# Shaping a nanobody against an iron-sulfur cluster assembly accessory protein

The target, an iron-sulfur cluster assembly accessory protein from Cytophagales: MFENLHPVTISARAAEEIQKTMKTKNIPAGYGLRVGVKGGGCGGVSLLIGFDKPKNSDLIYTISDIPVLVDKKHTLYVMGKEVDYYEGEDANGFVFVEPINQIPKEPV

The starting nanobody: QVQLVQSGGGLVQAGGSLRLSCAASVRIPSNGRTGWYRQAPGKQRELVADIDGLGFPIYADSGKGRFTISRDNAKNTVYLQMNRLKPEDTAVYYCHADDWSDDGEEAWGQGTQVTVSS

Co-folded model of the target and the binder:
Amino acid sequence: MFENLHPVTISARAAEEIQKTMKTKNIPAGYGLRVGVKGGGCGGVSLLIGFDKPKNSDLIYTISDIPVLVDKKHTLYVMGKEVDYYEGEDANGFVFVEPINQIPKEPV
Amino acid sequence: QVQLVQSGGGLVQAGGSLRLSCAASVRIPSNGRTGWYRQAPGKQRELVADIDGLGFPIYADSGKGRFTISRDNAKNTVYLQMNRLKPEDTAVYYCHADDWSDDGEEAWGQGTQVTVSS
């Protein structure tokens, strides 16, 4: 049941950079940003993002005009994560973050 | 079958930089992924950075703000630029190729030692 909650969120800063990437990289029409997992060697799973075409098993929703794809089987691994954009002294890039003991308030 | 050949690495003082390279023997498909993992002695192998076939990257916390992953499609090569290296970055770094499918055949590079002295 999808009651105004998205398994994964995207920060405003990350959304801006993703939108720029979609224009500059010529992402094919119909593609979305996949948020998923892959098995890591000895250390469990890794959280990954990238552009991919939709599959029948995907949850699909839109954040800031970005189509987000999450395979239904991965939802528990990615639930509550946020895609953010980190700006450091030497490099910038996308990362996953977790809200610090705070969950966004539900609409009243 | 994909073979990954790594180059770069070595000994560097803290604060220094290294660039790792990972060349694929065959073309990685557009829905493929190539990335870098590292393993320090006595620790589990962990993600460092990953980039999809369209050039979209993601980074782990360990190197955020210091490491940059990039892709040269003409050479089927992925690079990891590591700046402001710390002794904690000392590890064997492995290149990895995979895709979004559950059945995809993954590939690992041979590993290269990065040693950061204080």

The site centres on target strands carrying Leu48, Ile49, Gly50, Phe51, Phe94, Val95 and Phe96. The binder's second complementarity-determining region, CDR2, lies across this hydrophobic surface. CDR1 touches target Leu48, CDR3 reaches target Lys38 and Lys73, and the framework meets the target loop around Asp90.

Residues are numbered sequentially along each chain, not by an antibody scheme. Every structure and every change in binding here is computed rather than measured. Each variant is compared with the parent sequence, the best design so far, and only improvements are carried forward.

## CDR2, CDR1 and the hydrophobic surface

Gly55→Asp adds a carboxylate at a binder position with no steady target contact. The model suggests that affinity stays where it was. Asp55 forms a salt bridge with target Lys25, but the cost of stripping water from both charges may cancel the benefit. The parent sequence keeps glycine.

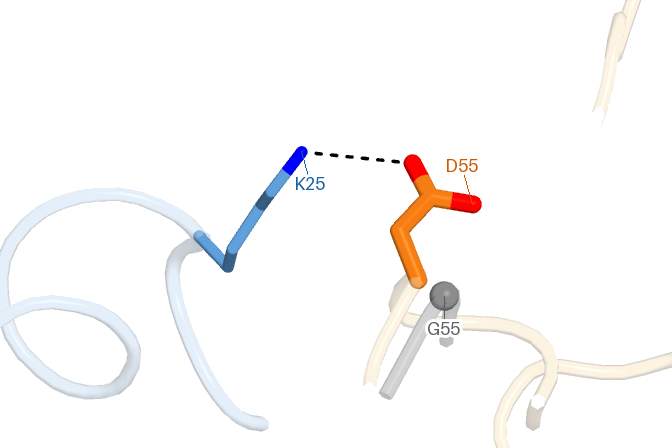
Gly55→Asp beside target Lys25, with the old residue gray, the new side chain orange and target residues blue. Throughout, dashed lines are the polar contacts of just the one model drawn; only those that persist from model to model count as bonds in the text.

Arg33→Trp replaces a flexible, charged CDR1 side chain, resting on target Leu48, with a rigid double ring. For this variant, predicted affinity declines sharply. The binder cannot be placed reliably on the target, so no contacts explain the loss, though the ring may simply be too bulky.

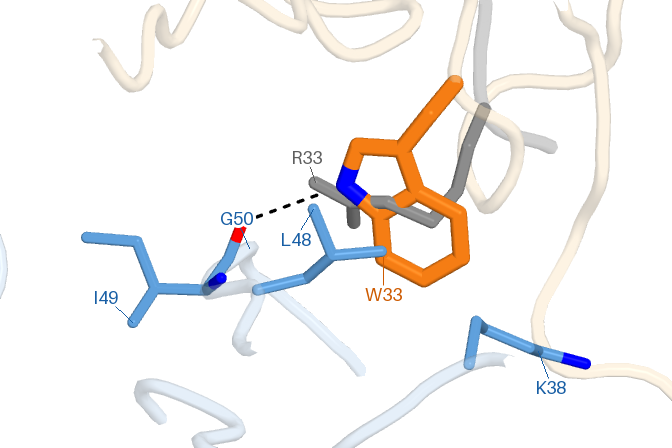
Arg33→Trp with target Lys38, Leu48, Ile49 and Gly50.

Phe56→His changes a CDR2 ring that sits in a pocket formed by target Ile18, Thr21, Leu33, Ile49, Phe51 and Phe94. The binder's modelled hold is much weaker, and no dependable bound arrangement emerges. A polar imidazole probably finds too few hydrogen-bond partners in such an oily pocket.

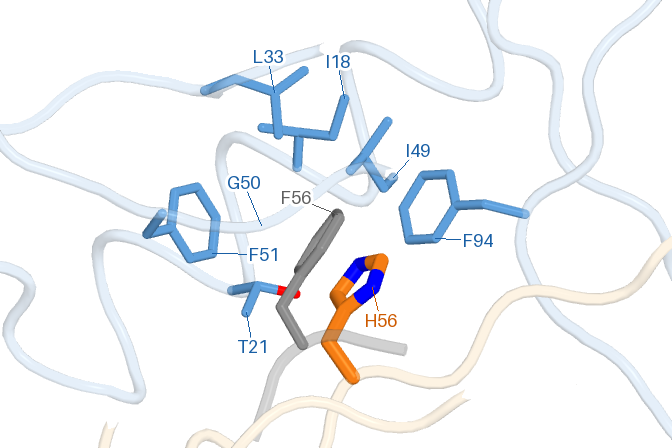
Phe56→His among target residues including Ile18, Leu33, Ile49, Phe51 and Phe94.

Asp50→Trp, Phe56→Met and Tyr59→Ile come together in CDR2. Binder Asp50 touches target Leu48, Phe56 occupies the pocket, and Tyr59 lies on target Gly93 while sharing a backbone hydrogen bond with target Phe94. The model puts affinity far lower than before. The binder's placement is uncertain, and the loss cannot be assigned to any one mutation.

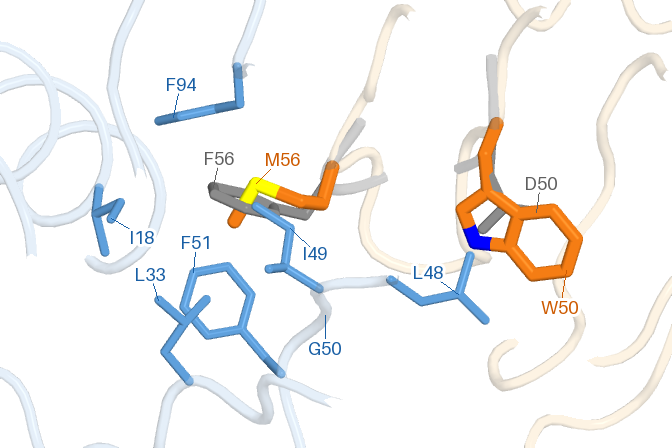
Phe56→Met and Asp50→Trp near target Leu48, Ile49, Phe51 and Phe94.

Leu54→Phe enlarges a CDR2 side chain that touches target Ile27 and Phe51. Predicted affinity improves. Phe54 keeps both partners and also reaches target Pro28 and Tyr31, so the broad ring probably buries more of this nonpolar loop surface. Phe54 joins the parent sequence.

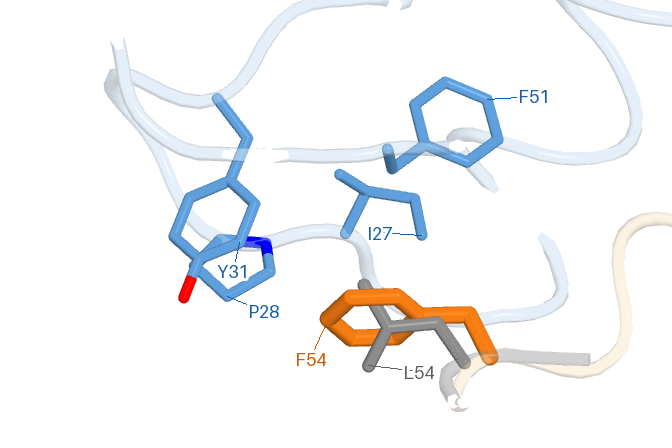
Leu54→Phe with target Ile27, Pro28, Tyr31 and Phe51.

Phe56→Leu shortens the binder's pocket residue, whose ring reaches as far as target Ile18 and Leu33. The computed hold on the target is stronger. Leu56 gives up those partners but still meets target Thr21, Ile49, Phe51 and Phe94. A smaller side chain that stays hydrophobic may settle in with less strain, making fit more important than reach. Leu56 is carried forward.

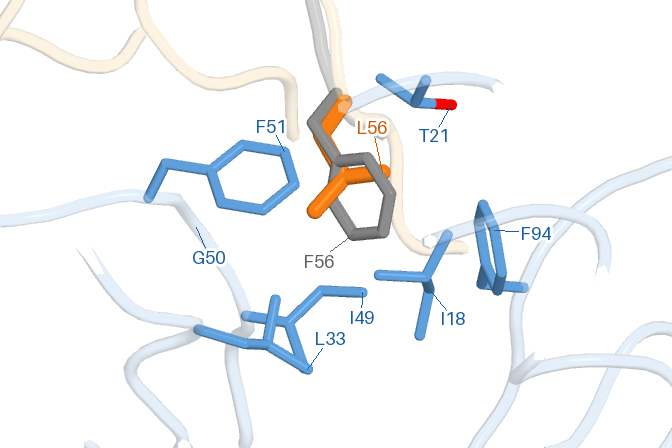
Phe56→Leu near target Thr21, Ile49, Phe51 and Phe94.

Ile58→Leu moves the branch point of a CDR2 side chain lying against target Leu48, Ile49, Phe94, Val95 and Phe96. The model suggests essentially unchanged affinity. Leu58 meets the same residues, so either shape seems to fit. Binder Pro57 gains a backbone hydrogen bond to target Phe94, while the framework loses some contact with target Asp90 and Ala91. Ile58 stays.

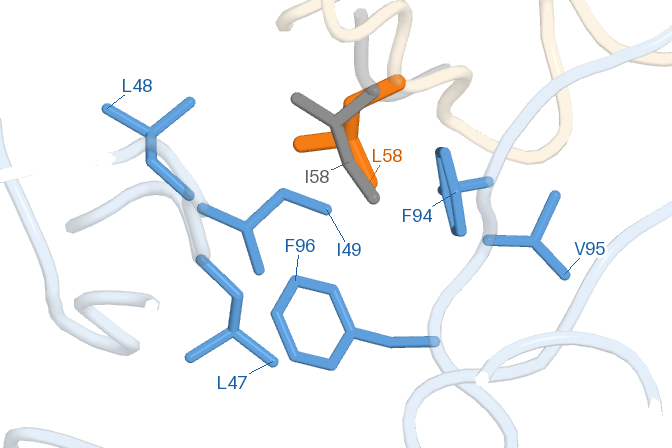
Ile58→Leu against target Leu47 to Ile49 and Phe94 to Phe96.

## CDR3 and its neighbours

Phe54→Tyr, Ile58→Met and Trp100→Glu alter CDR2 and CDR3 together. Binder Phe54 covers the loop around target Pro28, Ile58 lies on the central strands, and Trp100 spans target Arg34, Gly36, Leu48, Ile49 and Asp52. Predicted affinity declines.

Tyr54 keeps its predecessor's partners and Met58 loses only target Val95, but Glu100 makes no lasting contact. The backbones of binder Asp99 and Ser101 also release target Lys38. Losing the tryptophan's broad packing surface is a plausible cause, although this variant does not isolate it.

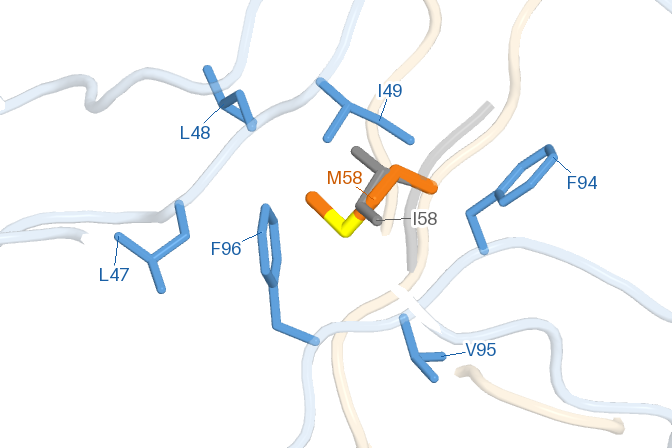
Ile58→Met against target Leu47 to Ile49 and Phe94 to Phe96.

Ser101→Trp enlarges a CDR3 residue whose backbone hydrogen-bonds to target Lys38. The binder's predicted hold is about the same. Trp101 lies against target Arg34 and Asp52 and hydrogen-bonds to the latter, while binder Asp102 loses its salt bridge to target Lys73. Gains and losses may balance, and Ser101 stays.

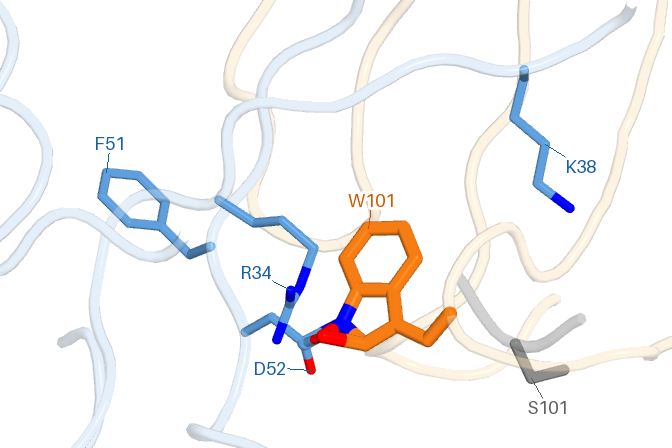
Ser101→Trp with target Arg34, Lys38, Phe51 and Asp52.

## The start of CDR2 and the CDR1 loop

Asp50→Phe places a hydrophobic ring where the binder's small acidic side chain meets target Leu48. The model suggests much lower affinity. Phe50 still touches Leu48, but binder Ile58 no longer does. Binder Arg33 loses a hydrogen bond to the target Ile49 backbone and approaches the like charge of target Lys38. The ring probably displaces its neighbours, even though its chemistry suits a leucine.

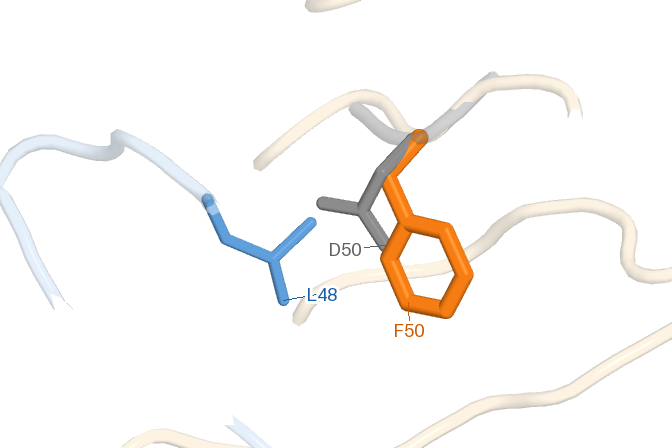
Asp50→Phe beside target Leu48.

Asp52→Met removes a binder carboxylate that sits over target Gly50 and hydrogen-bonds to the backbone of target Phe51. Computed affinity falls steeply. Met52 touches target Ile49 and Gly50 without replacing that bond, and binder Arg33 loses its own bond to Ile49. The likely lesson is that even a hydrophobic strand has backbone groups needing polar partners.

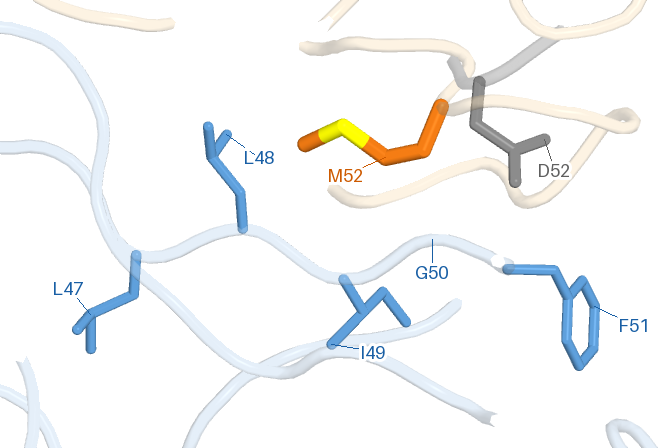
Asp52→Met along target Leu47 to Phe51.

Ile28→Leu changes a CDR1 residue that has no stable partner on the target. The modelled hold is essentially unchanged. Leu28 also stays clear of the target, which probably explains the indifference, and the parent sequence keeps isoleucine.

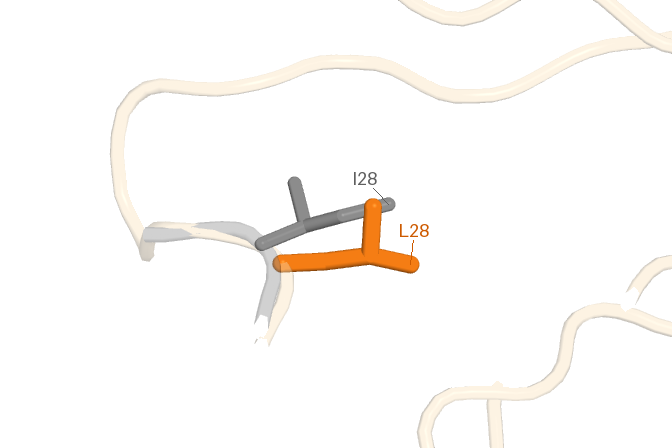
Ile28→Leu, with no target residue near enough to draw.

Gly32→Trp, Arg33→His and Pro57→Ala arrive together. Binder Gly32 makes no steady contact, Arg33 touches target Leu48 and bonds to the target Ile49 backbone, and Pro57 rests on target Phe94. The model suggests higher affinity than before.

Trp32 has no steady partner either, His33 only grazes target Ile49 and Gly50, and Ala57 brushes target Ile49 and Phe94. The gains lie elsewhere: binder Tyr37 and His96 engage target Lys38, and binder Trp100 hydrogen-bonds to the target Val37 backbone, although some other contacts lapse. The interface may have resettled more favorably. No single mutation can take the credit, and all three enter the parent sequence.

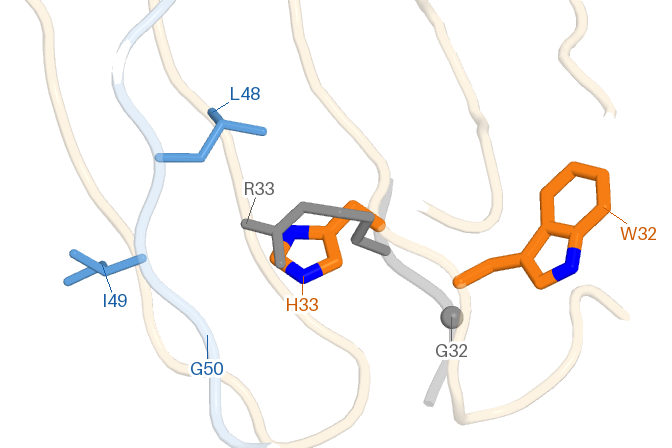
Arg33→His and Gly32→Trp with target Leu48, Ile49 and Gly50.

## CDR2 along the target's Phe94 strand

Tyr59→Arg replaces the binder ring lying on target Gly93, at a position whose backbone pairs with target Phe94. Predicted affinity declines. Arg59 keeps the backbone bond but shifts its packing to target Ala91 and Asn92. Binder Lys64 leaves target Val95, and binder Gly65 loses its backbone bond to target Asp90. A flat ring over glycine may help seat the adjoining framework.

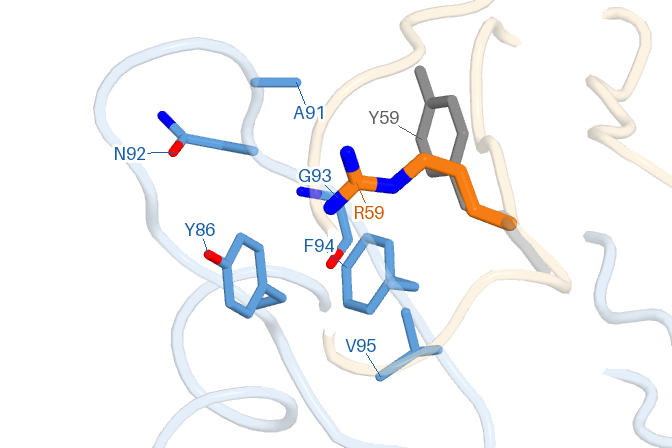
Tyr59→Arg with target Tyr86 and Ala91 to Val95.

Leu56→Phe restores the binder's original ring where leucine now touches target Ile49, Gly50, Phe51 and Phe94. The computed hold is weaker. Phe56 again reaches target Ile18, Thr21 and Leu33, but binder Ile58 loses target Leu48. The larger residue may fill the pocket at its neighbour's expense. Leucine is thus favored in both sequence backgrounds, and it stays.

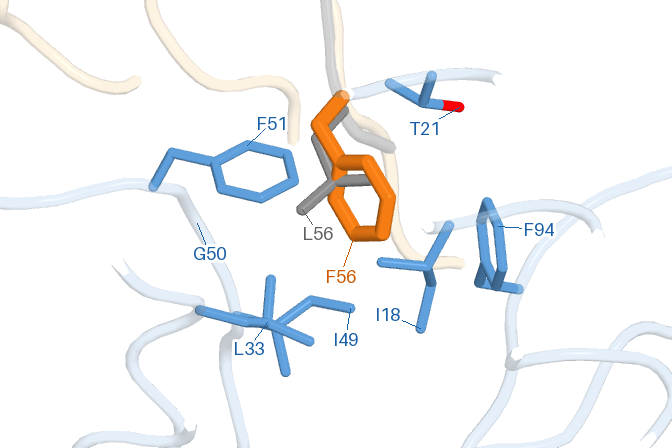
Leu56→Phe among target residues including Ile18, Thr21, Leu33 and Phe94.

Ala57→Pro, Ile58→Leu and Asp98→Val are combined. Binder Ala57 skims target Ile49 and Phe94, Ile58 sits on the central strands, and Asp98 touches target Lys38. The model leaves affinity about where it was. Pro57 rests on target Phe94 and pairs with its backbone, while Leu58 and Val98 keep the old partners. Binder Tyr37 and His96 lose contacts with target Lys38, perhaps offsetting the gain. None of these mutations is kept.

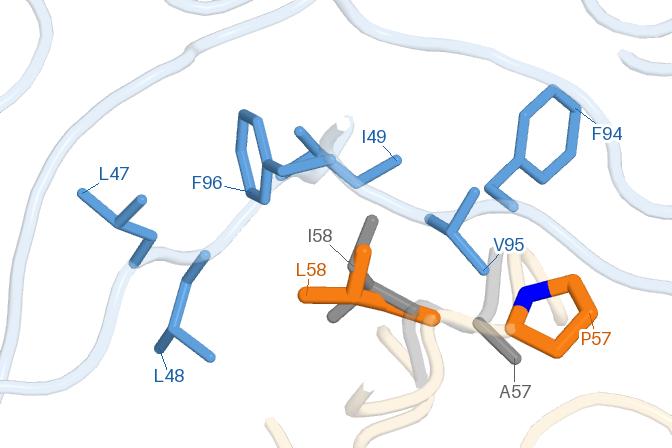
Ile58→Leu and Ala57→Pro near target Leu48, Ile49 and Phe94 to Phe96.

Ile58→Tyr puts a large aromatic group where the binder's isoleucine bridges target Leu48, Ile49 and Phe94 to Phe96. Predicted affinity declines. Tyr58 gains target Leu47 but loses Phe94, and binder Gly65 gives up its backbone bond to target Asp90. Since leucine is tolerated here, the space seems suited to a compact aliphatic residue.

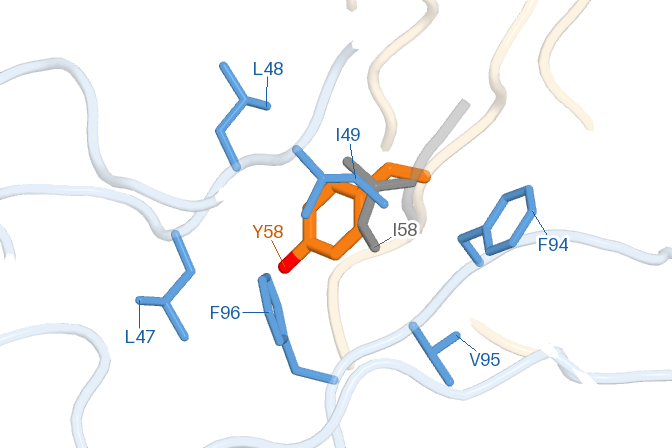
Ile58→Tyr against target Leu47 to Ile49 and Phe94 to Phe96.

## CDR3 beside target Lys38

Asp98→Tyr exchanges the binder's acidic side chain against target Lys38 for an aromatic one. The modelled hold is about the same. Tyr98 touches target Lys38 and Leu48, binder Glu106 forms a salt bridge with that lysine, and binder Tyr37 moves its hydrogen bond to target Ser46. The flexible lysine appears to accept alternative partners. Asp98 stays.

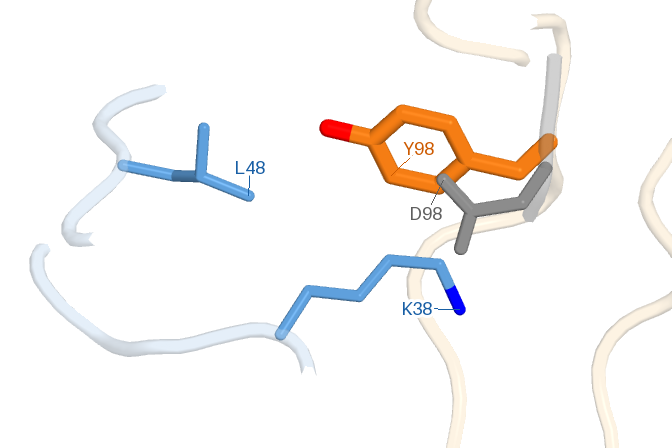
Asp98→Tyr with target Lys38 and Leu48.

Asp98→Val, now alone, puts a small nonpolar residue in place of the same aspartate on target Lys38. The model again suggests little change in affinity. Val98 still touches the lysine, though binder Tyr37 loses its hydrogen bond to it. A negative charge seems dispensable here, and the parent sequence is retained.

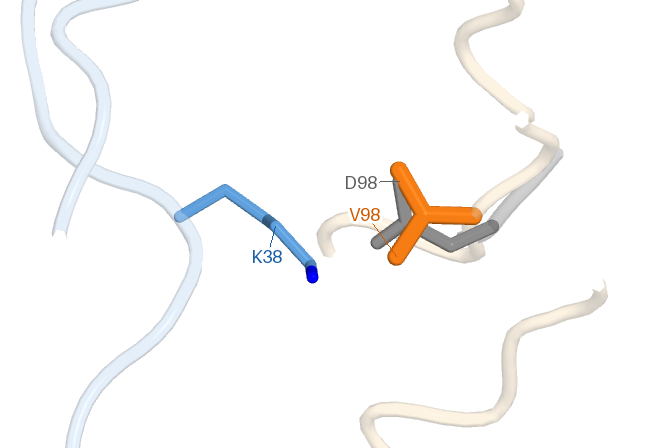
Asp98→Val beside target Lys38.

## The whole interface

The best design carries Gly32→Trp, Arg33→His, Leu54→Phe, Phe56→Leu and Pro57→Ala. It is predicted to bind far better than the starting nanobody, and its interface is modelled with confidence.

Its sequence: QVQLVQSGGGLVQAGGSLRLSCAASVRIPSNWHTGWYRQAPGKQRELVADIDGFGLAIYADSGKGRFTISRDNAKNTVYLQMNRLKPEDTAVYYCHADDWSDDGEEAWGQGTQVTVSS

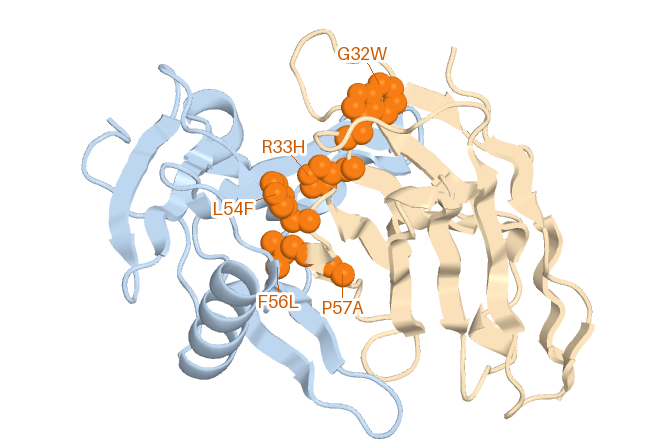
The final complex, with the target pale blue, the binder pale orange and side chains that differ from the start as orange spheres.

The predictions favor a binder whose CDR2 fits the target's hydrophobic strands without crowding them. That means a phenylalanine at binder position 54 to reach the loop around target Pro28, leucine in the pocket at 56, and isoleucine or leucine at 58. They also favor binder Asp52 bonded to the target Phe51 backbone, the small Asp50 beside target Leu48, and Tyr59 over target Gly93.

In CDR3, Trp100 makes broad contact and looks worth keeping, although it is never changed alone. Binder Trp32, His33 and Ala57 are supported only as a set. Binder positions 28, 55, 98 and 101 tolerate the substitutions tried without a predicted gain, even when new salt bridges appear.

The predictions disfavor tryptophan at binder position 33, bulky rings at 50 and 58, methionine at 52 and arginine at 59. At 56, phenylalanine fares worse than leucine, and histidine far worse than phenylalanine. On this target, they favor side chains sized to their space, with hydrogen bonds to the target's Phe51 and Asp90 backbone left intact.